The target is a DUF1064 domain-containing protein from Phenylobacterium, possibly just one domain of it. The site is a helical surface, mixing charged and hydrophobic side chains, and the loops beside it. The binder is a 118-residue nanobody, numbered sequentially along its chain.

Target sequence: MTRKFRNVPTEVDGVTFASRKEARRFGELRLLERAGEISELQIQPAFPLTVNGKLVCKYLADFAYQRGGVRVVEDVKSEITRKHPVYRIKNKLFRAVMGFEITEV

Starting nanobody: QVQLVESGGGLVQAGGSLRLSCVVSGSITSYISMGWYRQAPGKQRELVAAITRDGSILYVDSVKGRFTISKDNAKKTVYLQMNSLKPEDTADYFCNLERYRNYGKDVWGQGTQVTVSS

Predicted complex (target, then binder):
Amino acid sequence: MTRKFRNVPTEVDGVTFASRKEARRFGELRLLERAGEISELQIQPAFPLTVNGKLVCKYLADFAYQRGGVRVVEDVKSEITRKHPVYRIKNKLFRAVMGFEITEV
Amino acid sequence: QVQLVESGGGLVQAGGSLRLSCVVSGSITSYISMGWYRQAPGKQRELVAAITRDGSILYVDSVKGRFTISKDNAKKTVYLQMNSLKPEDTADYFCNLERYRNYGKDVWGQGTQVTVSS
Repeated sequence: MTRKFRNVPTEVDGVTFASRKEARRFGELRLLERAGEISELQIQPAFPLTVNGKLVCKYLADFAYQRGGVRVVEDVKSEITRKHPVYRIKNKLFRAVMGFEITEV
Repeated sequence: QVQLVESGGGLVQAGGSLRLSCVVSGSITSYISMGWYRQAPGKQRELVAAITRDGSILYVDSVKGRFTISKDNAKKTVYLQMNSLKPEDTADYFCNLERYRNYGKDVWGQGTQVTVSS
């Protein structure tokens, strides 16, 4: 655990958001959930990525929810983070293992 | 303690307008959203409009284009401007403050009645 929060120390349901952008997106998604447009909102869900029976890594997304019967997994990342080699590798692995793309917000 | 006090309800003819106000008393350190819900007789309380701390807004379809939510952070007040009112808008209107779960449950006002006559 090496990442430090520099922008907004916002705690949500026992979880601290890394940035104001994440906290803002959470607020937007909570409104949609209260309006019934999405359901099953999860904060910082972890997805084990297993290849041939072996755990390779866990993908830590920012949000997941159901919309119109379809599961949506979101990342709210800065442009710098999105270009980081480790993030890009995990993102591609997620797509390969899970069979759908993460929504970049 | 945080308390919400609504005002501005009343009796109005169809097509008319009302402006609801919700004043927050007490200290607010962190919250998700403030908004307006309504409950007509025999129905469940439903969301009408809400505004997040960061200013994102949601309206339910039945009020889009007719109602406007806004806030004044300096006055710790949330407003609902209701235009082109219809008899089906008749309900008790409640102000809501949604807090992060670790800060407590939602805070509700006492409600203000809106009655729209045809």

All structures and outcomes here come from computer predictions, not measurements.

At the start, the binder's CDR2 lies against the helix around target Leu31, while Glu98 and Asp106 in CDR3 form salt bridges with target Arg34. Binder residues 100 to 102 reach the target loop spanning Glu11 to Asp13. Each round mutates the current lead, initially this starting design, and is compared with it.

## Round 1

Q: Do S33F and R101Y strengthen binding?

A: No, predicted binding gets far weaker. The binder's Ser33 in CDR1 only grazes target Leu31, while Arg101 hydrogen-bonds to target Asp13 through a backbone group. The variant cannot be placed reliably, so its contacts are unknown. Phenylalanine may crowd the helix, and tyrosine removes a positive charge beside an acidic loop.

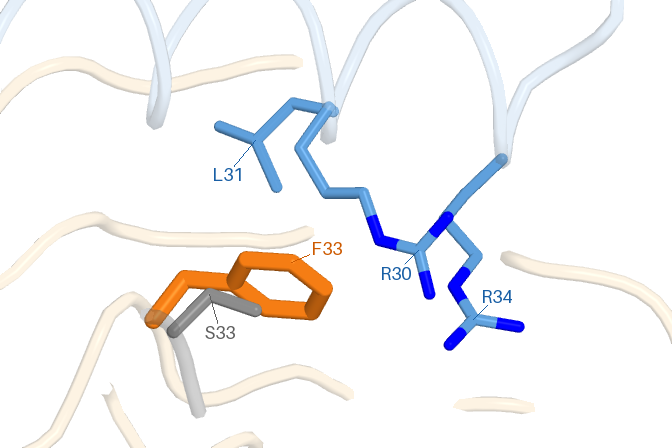
S33F near target Arg30, Leu31 and Arg34, with the old side chain gray, the new one orange and target residues blue. These views use one predicted model apiece and draw its polar contacts as dashes; the text follows the consensus of the predictions, so the two can differ.

## Round 2

Q: Do D54G and K105Q compromise recognition of the target?

A: No, predicted recognition is about the same, and the lead stays. Glycine gives up the contact between binder Asp54 in CDR2 and target Arg24, while binder Ser33 settles against target Leu31. Position 105 makes no lasting contact either way. Neither original side chain seems essential.

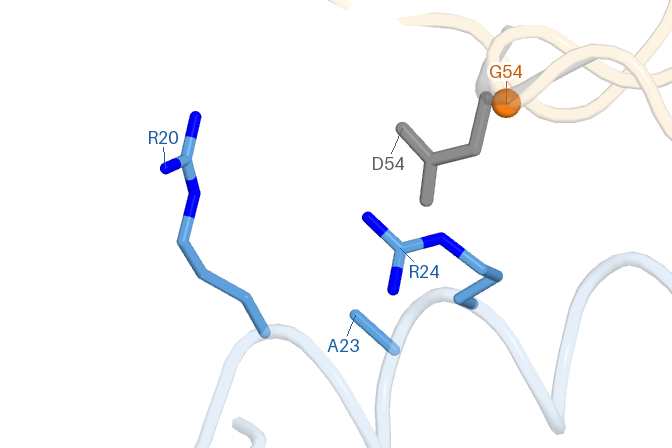
D54G beside target Arg20, Ala23 and Arg24.

## Round 3

Q: What do N96H, Y100F and R101K do to binding?

A: They greatly impair predicted binding, leaving the orientation uncertain. In the lead's CDR3, Asn96 hydrogen-bonds to target Arg34, Tyr100 rests against target Glu11, Val12 and Phe26, and Arg101 meets target Asp13. Even fairly conservative substitutions can be costly together, though no single one can be blamed.

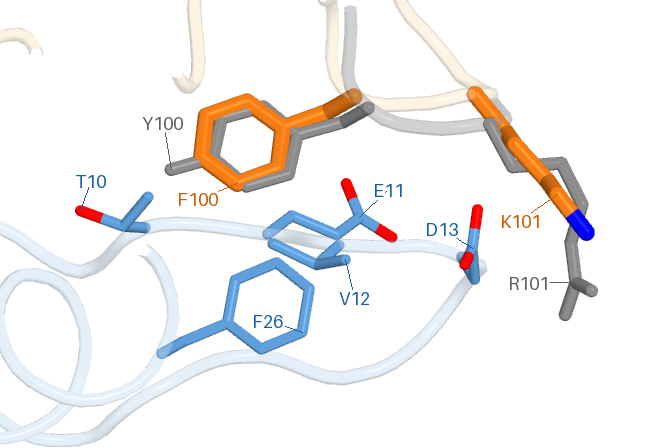
Y100F and R101K near target Glu11, Val12, Asp13 and Phe26.

## Round 4

Q: How would you characterise the impact of Y100L, R101E and D106E on the bound state?

A: The modelled bound state is destabilised. The binder shifts, and Leu100 meets target Arg20, Ala23 and Arg24 instead of the tyrosine's partners. Glu101 loses touch with target Asp13, plausibly through charge repulsion, while Glu106 keeps the salt bridge to target Arg34. Binder Thr52 leaves the helix, and binder Arg53 comes close to the like-charged target Arg24.

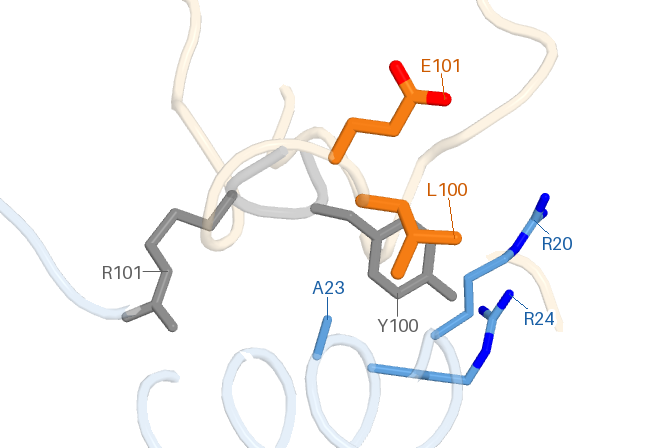
Y100L and R101E with target Arg20, Ala23 and Arg24, the old binder laid onto the new pose.

## Round 5

Q: Do S56K and Y103F tighten the binder's hold?

A: No, the predicted hold is much weaker, with no dependable arrangement. Binder Ser56 in CDR2 hydrogen-bonds to target Glu28, whereas Tyr103 in CDR3 just brushes target Glu11. Lysine looks like a natural partner for glutamate, but may be too long for a spot that serine fits.

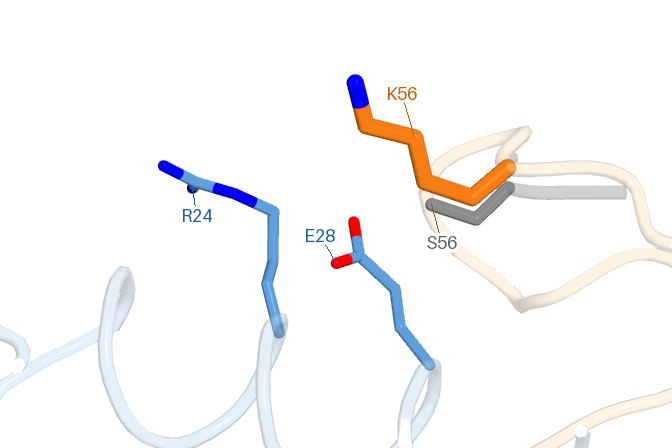
S56K beside target Arg24 and Glu28.

## Round 6

Q: Do I32F, S33D and Y100A compromise recognition?

A: Yes, predicted recognition is severely compromised, and the binder's position is unresolved. Its Ile32 in CDR1 normally nestles against target Phe26 and Arg30. The mutations enlarge that residue, put a charge near the hydrophobic target Leu31 and remove the ring at binder position 100, any of which could hurt.

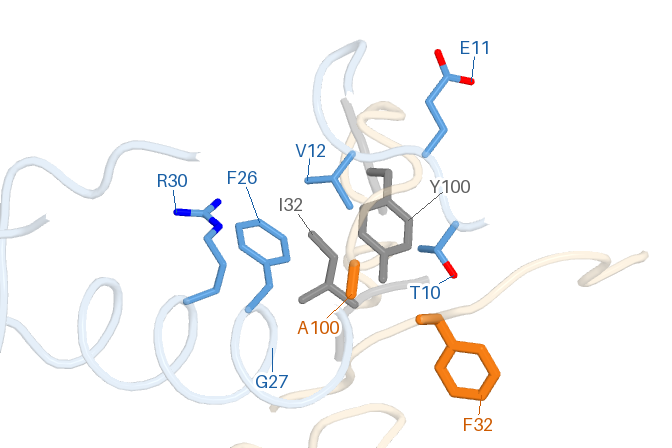
Y100A and I32F near target Val12, Phe26 and Arg30, the variant laid onto the earlier pose.

## Round 7

Q: What do S33T, L58R and R101L do to binding?

A: They sharply impair predicted binding, and no trustworthy complex emerges. Binder Leu58 in CDR2 covers target Leu31, Leu32 and Ala35, a greasy patch likely to suit arginine poorly. However, the binder also gains bulk at 33 and loses the charge at 101, so the cause is not isolated.

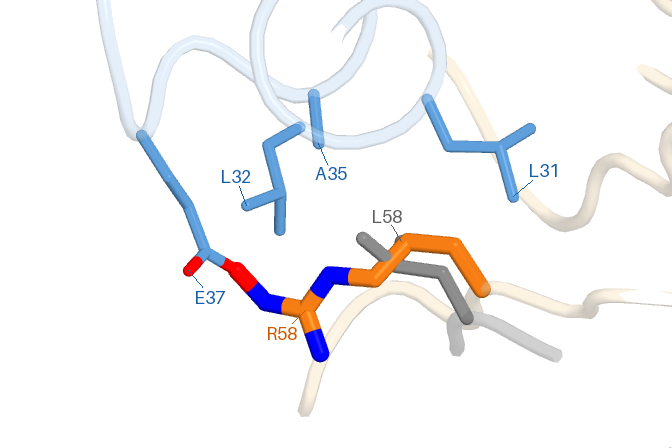
L58R beside target Leu31, Leu32, Ala35 and Glu37.

## Round 8

Q: How do I57L, Y100G and D106N affect the bound state?

A: The modelled bound state is strongly destabilised and poorly defined. Binder Ile57 has only a glancing contact with target Leu31. The other mutations seem likelier causes: glycine removes the packing of binder Tyr100, and neutral asparagine cannot form a salt bridge with target Arg34.

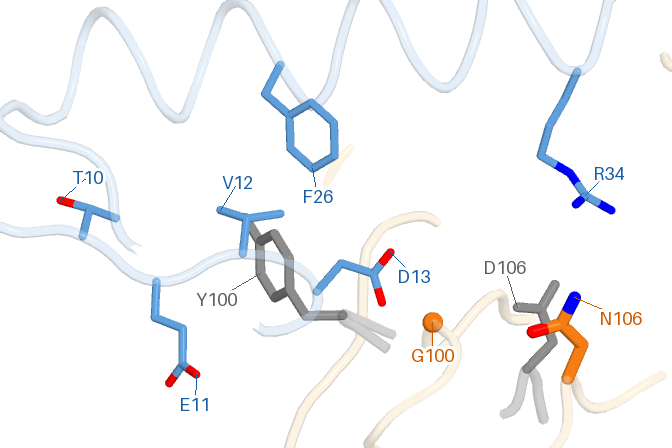
Y100G and D106N with target Glu11, Val12, Phe26 and Arg34.

## Round 9

Q: Do T52I and Y100D strengthen binding?

A: No, predicted binding falls steeply, without a reliable placement. Binder Thr52 lies against target Gly27 and Leu31, where a larger residue may not fit. Aspartate at binder position 100 would also replace a ring with a negative charge near target Glu11.

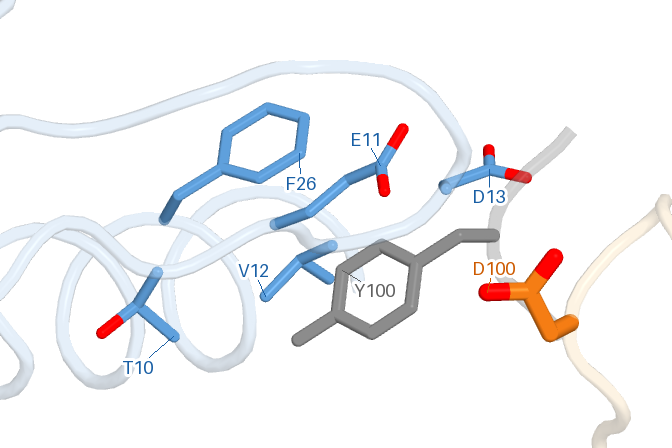
Y100D near target Glu11, Val12, Asp13 and Phe26.

## Round 10

Q: Do R53F, R101W and Y103R compromise recognition?

A: No, predicted recognition improves, and this variant becomes the current lead. The binder shifts, and its Phe53 touches target Ala23, where arginine had no stable partner. Trp101 leaves target Asp13 for a pocket of target Phe26, Arg30, Leu41 and Ile43, while Arg103 skims Asp13.

Binder Tyr100 loses target Phe26, and binder Asp54 gains a salt bridge with target Arg24. Burying more hydrophobic surface probably helps, though the credit cannot be divided.

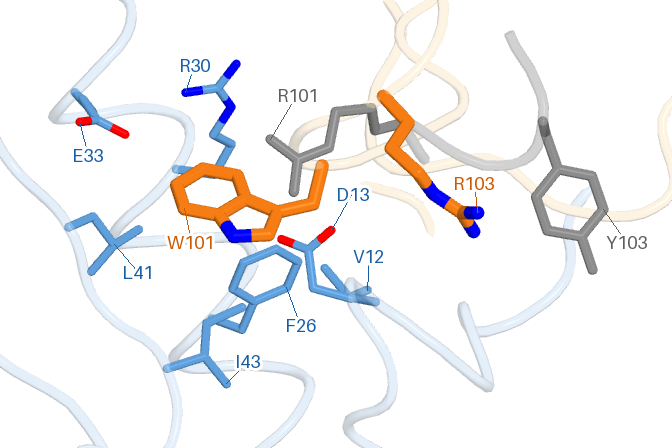
R101W and Y103R with target Asp13, Phe26, Arg30, Leu41 and Ile43, the old binder laid onto the new pose.

## Round 11

Q: What do W101R, N102G and D106E do to binding?

A: They impair predicted binding. Binder Arg101 regains a backbone hydrogen bond with target Asp13 but gives up the tryptophan's pocket. Binder Tyr100 moves against target Val15, Phe26 and Ile43, apparently without fully compensating. Position 102 has no lasting contact before or after, and Glu106 still pairs with target Arg34.

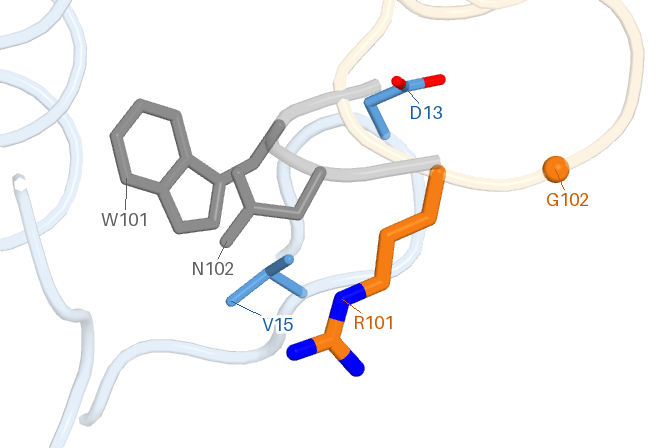
W101R and N102G near target Asp13 and Val15, the old binder laid onto the new pose.

## Round 12

Q: How would you characterise the impact of Y31V, N96T and W101T?

A: The modelled bound state is greatly destabilised. The binder shifts, and none of its new residues holds the target. Position 31 had no steady partner and Asn96 only skimmed target Arg34, so the clearest loss is the packing of Trp101. Binder Tyr100 and Arg103 reach target Phe26, seemingly an inadequate substitute.

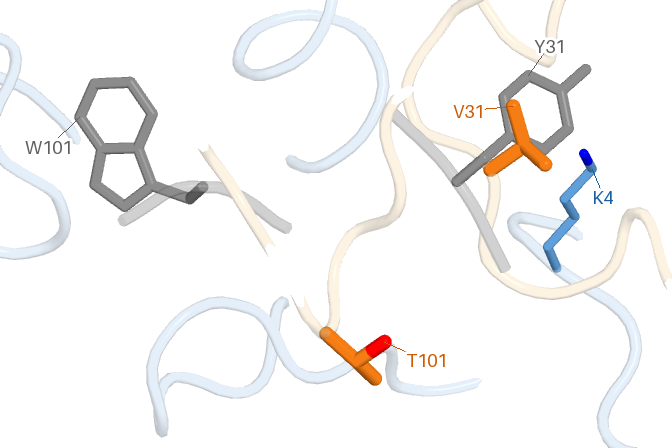
W101T and Y31V with target Lys4, the old binder laid onto the new pose.

## Round 13

Q: Do S30G, Y31R and F53Y strengthen binding?

A: No, predicted binding gets far weaker, and the docking is uncertain. Binder Ser30 and Tyr31 make no regular target contact, and Phe53 touches target Ala23. An added hydroxyl might fit poorly there, or CDR1 might change shape, but the contacts do not settle it.

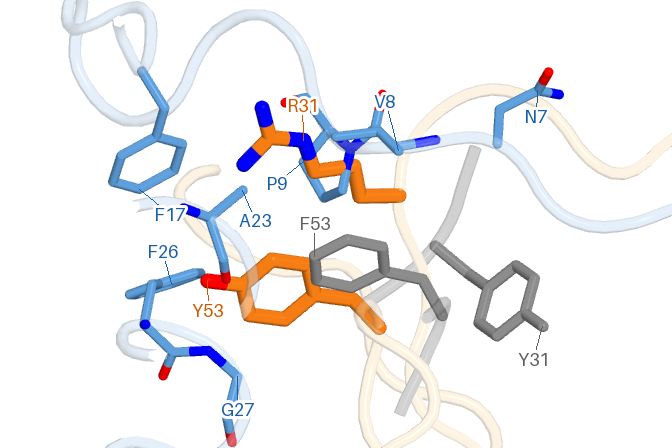
F53Y and Y31R near target Pro9, Ala23 and Phe26, the variant laid onto the earlier pose.

## Round 14

Q: Do Y31T, S33A and F53W compromise recognition?

A: Yes, predicted recognition suffers badly, again without a credible placement. Tryptophan may be too bulky near target Ala23, and alanine removes a hydroxyl near target Leu31. Binder Tyr31 is also replaced, as in the previous two rounds, so it could matter indirectly by shaping CDR1.

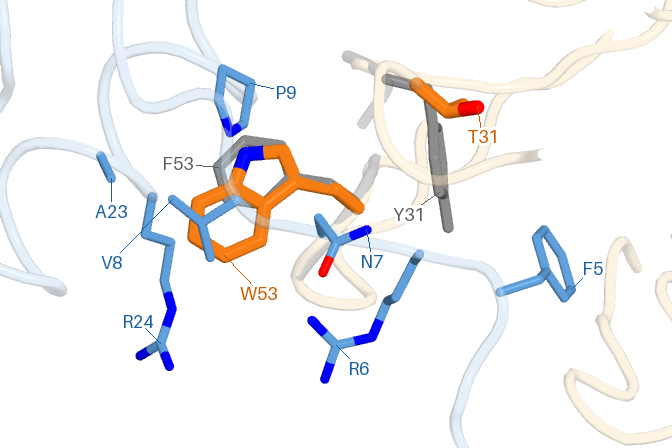
F53W and Y31T near target Val8, Pro9 and Ala23, the variant laid onto the earlier pose.

## Round 15

Q: What do D54W, R99L and N102Q do to binding?

A: They enhance predicted binding, giving a new lead. Binder Trp54 trades a salt bridge with target Arg24 for broad packing against target Val12, Ala23, Arg24, Phe26 and Gly27, plus a backbone hydrogen bond with Arg24. That larger footprint plausibly contributes.

Binder Gln102 gains a backbone hydrogen bond with target Asp13, while position 99 remains without a steady partner. As the binder shifts, its Phe53 moves from target Ala23 to Phe5, and its Asn96 hydrogen-bonds to target Arg34.

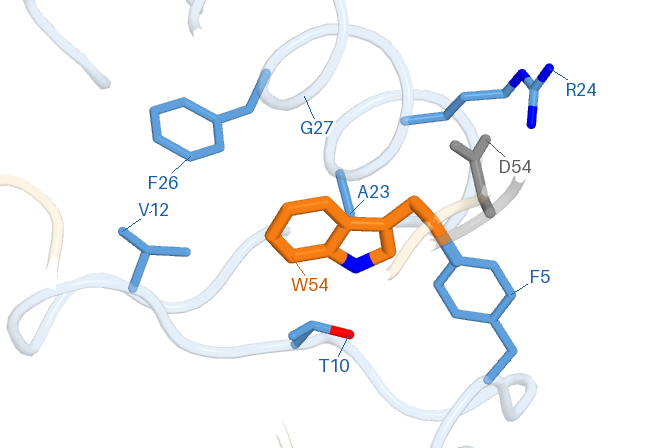
D54W among target Val12, Ala23, Arg24, Phe26 and Gly27.

## Round 16

Q: How do W54F and W101R affect the bound state?

A: The modelled bound state is stabilised, and this variant takes over as lead. In a shifted pose, binder Phe54 keeps target Ala23 and Arg24 and exchanges the tryptophan's other partners for target Val8, Pro9 and Arg20. Binder Arg101 leaves the pocket, forming a salt bridge with target Glu11 and a backbone-to-backbone hydrogen bond with target Asp13.

Binder Ser56 hydrogen-bonds to target Glu28, although Asn96 and Gln102 lose their hydrogen bonds. W101R was also part of the setback in round 11, so its value probably depends on its neighbours and the pose.

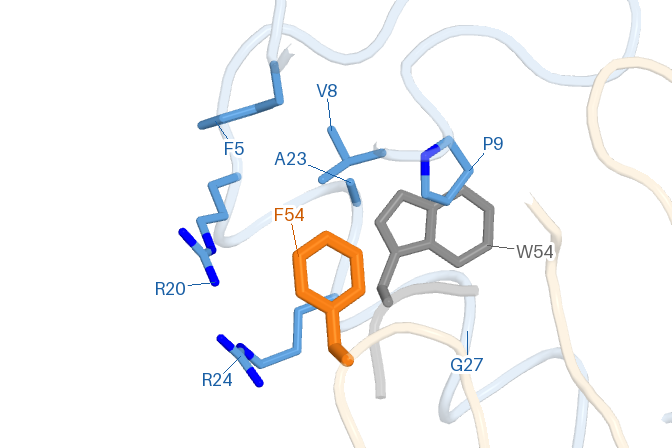
W54F among target Val8, Pro9, Arg20, Ala23 and Arg24.

## Round 17

Q: Do T29F and Y100V strengthen binding?

A: No, predicted binding gets weaker. Binder Phe29 leans on target Asn7, which threonine only grazed. Val100 keeps the tyrosine's contact with target Pro9 and adds target Val12, while binder Ile32 loses Val12. These contacts do not clearly explain the decline.

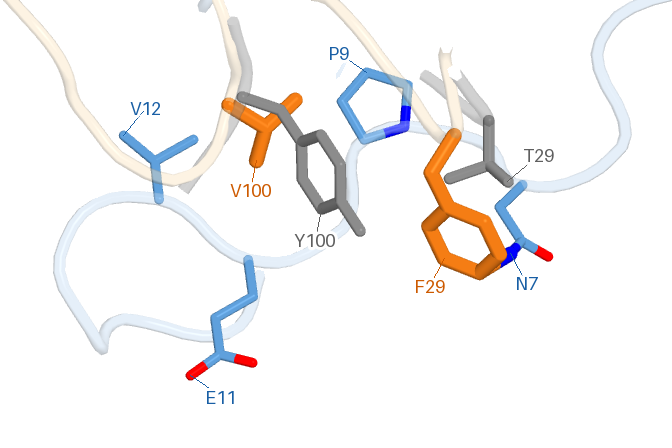
Y100V and T29F near target Asn7, Pro9 and Val12.

## Round 18

Q: Do Q102W and G104L compromise recognition?

A: Yes, predicted recognition is compromised. Binder Trp102, like glutamine, only skims the loop at target Asp13. Leu104 reaches target Val12, Phe26, Arg30 and Asp13, where glycine just brushed Arg30. But binder Ile32, Phe54 and Glu98 lose packing against target Val12, Arg20 and Arg30 respectively, suggesting that the added bulk displaces useful contacts.

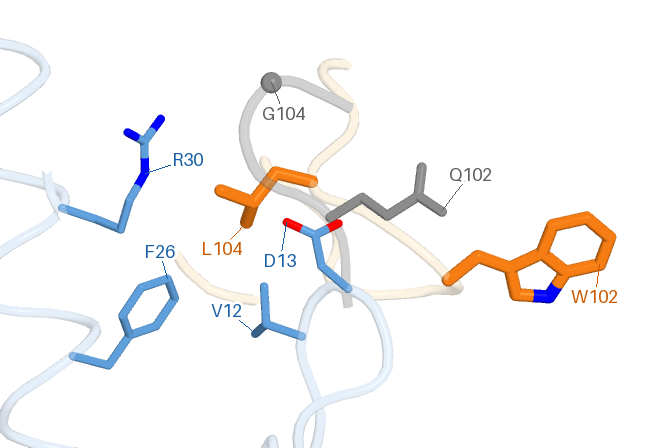
G104L and Q102W with target Val12, Asp13, Phe26 and Arg30, the old binder laid onto the new pose.

## Round 19

Q: What do I32T, F54L and Y100W do to binding?

A: They leave predicted binding about unchanged, so the lead stays. The binder shifts, and its Thr32 keeps target Phe26 and Arg30 while hydrogen-bonding to Asp13. Leu54 keeps target Ala23 and Arg24 but trades Val8, Pro9 and Arg20 for Val12. Trp100 leaves target Pro9 for the pocket lined by Leu41 and Ile43, and binder Arg103 loses contacts with target Asp13. Gains and losses appear to cancel.

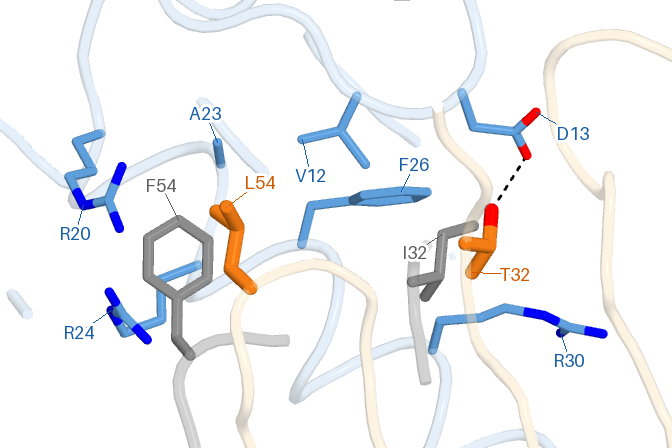
F54L and I32T with target Val12, Asp13, Ala23, Arg24, Phe26 and Arg30.

## What the target wants

The best design is the round 16 lead, carrying R53F, D54F, R99L, N102Q and Y103R, with Arg101 restored. Its interface is modelled confidently, and its predicted binding is far better than at the start.

Final nanobody: QVQLVESGGGLVQAGGSLRLSCVVSGSITSYISMGWYRQAPGKQRELVAAITFFGSILYVDSVKGRFTISKDNAKKTVYLQMNSLKPEDTADYFCNLELYRQRGKDVWGQGTQVTVSS

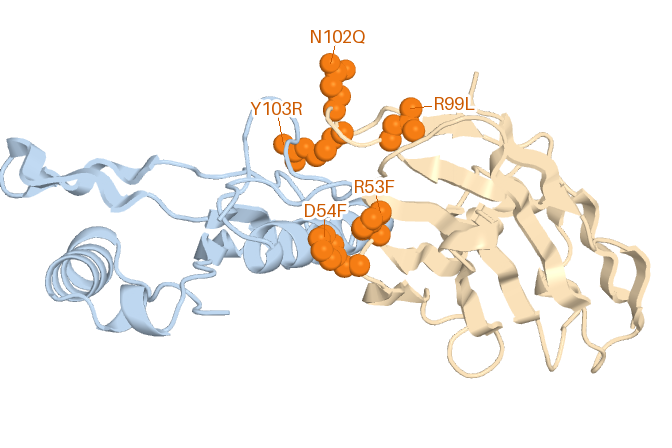
The final complex, with the target pale blue, the binder pale orange and side chains that differ from the start as orange spheres.

The predictions favor a hydrophobic CDR2. Binder Ala50, Thr52 and Leu58 cover target Leu31, with Ser56 hydrogen-bonding to target Glu28. Phe53 and Phe54 meet the loop around target Val8 and Pro9, and Phe54 also reaches the helix. In CDR1, Ile32 lies against target Val12, Phe26 and Arg30.

They also favor matching charges in CDR3. Binder Glu98 pairs with target Arg30 and Arg34, and Asp106 with Arg34, which framework Tyr37 also hydrogen-bonds. Binder Arg101 pairs with target Glu11. The pocket of target Phe26, Arg30, Leu41 and Ile43 appears to want a large side chain, either tryptophan or, in the final design, binder Arg103, which also forms salt bridges with target Asp13 and Glu33.

The predictions argue against small or acidic residues at binder position 100, charge at 58, extra bulk at 33, 52, 56 or 104, and replacing Tyr31. Because these mutations all came in combinations, each caution is an inference.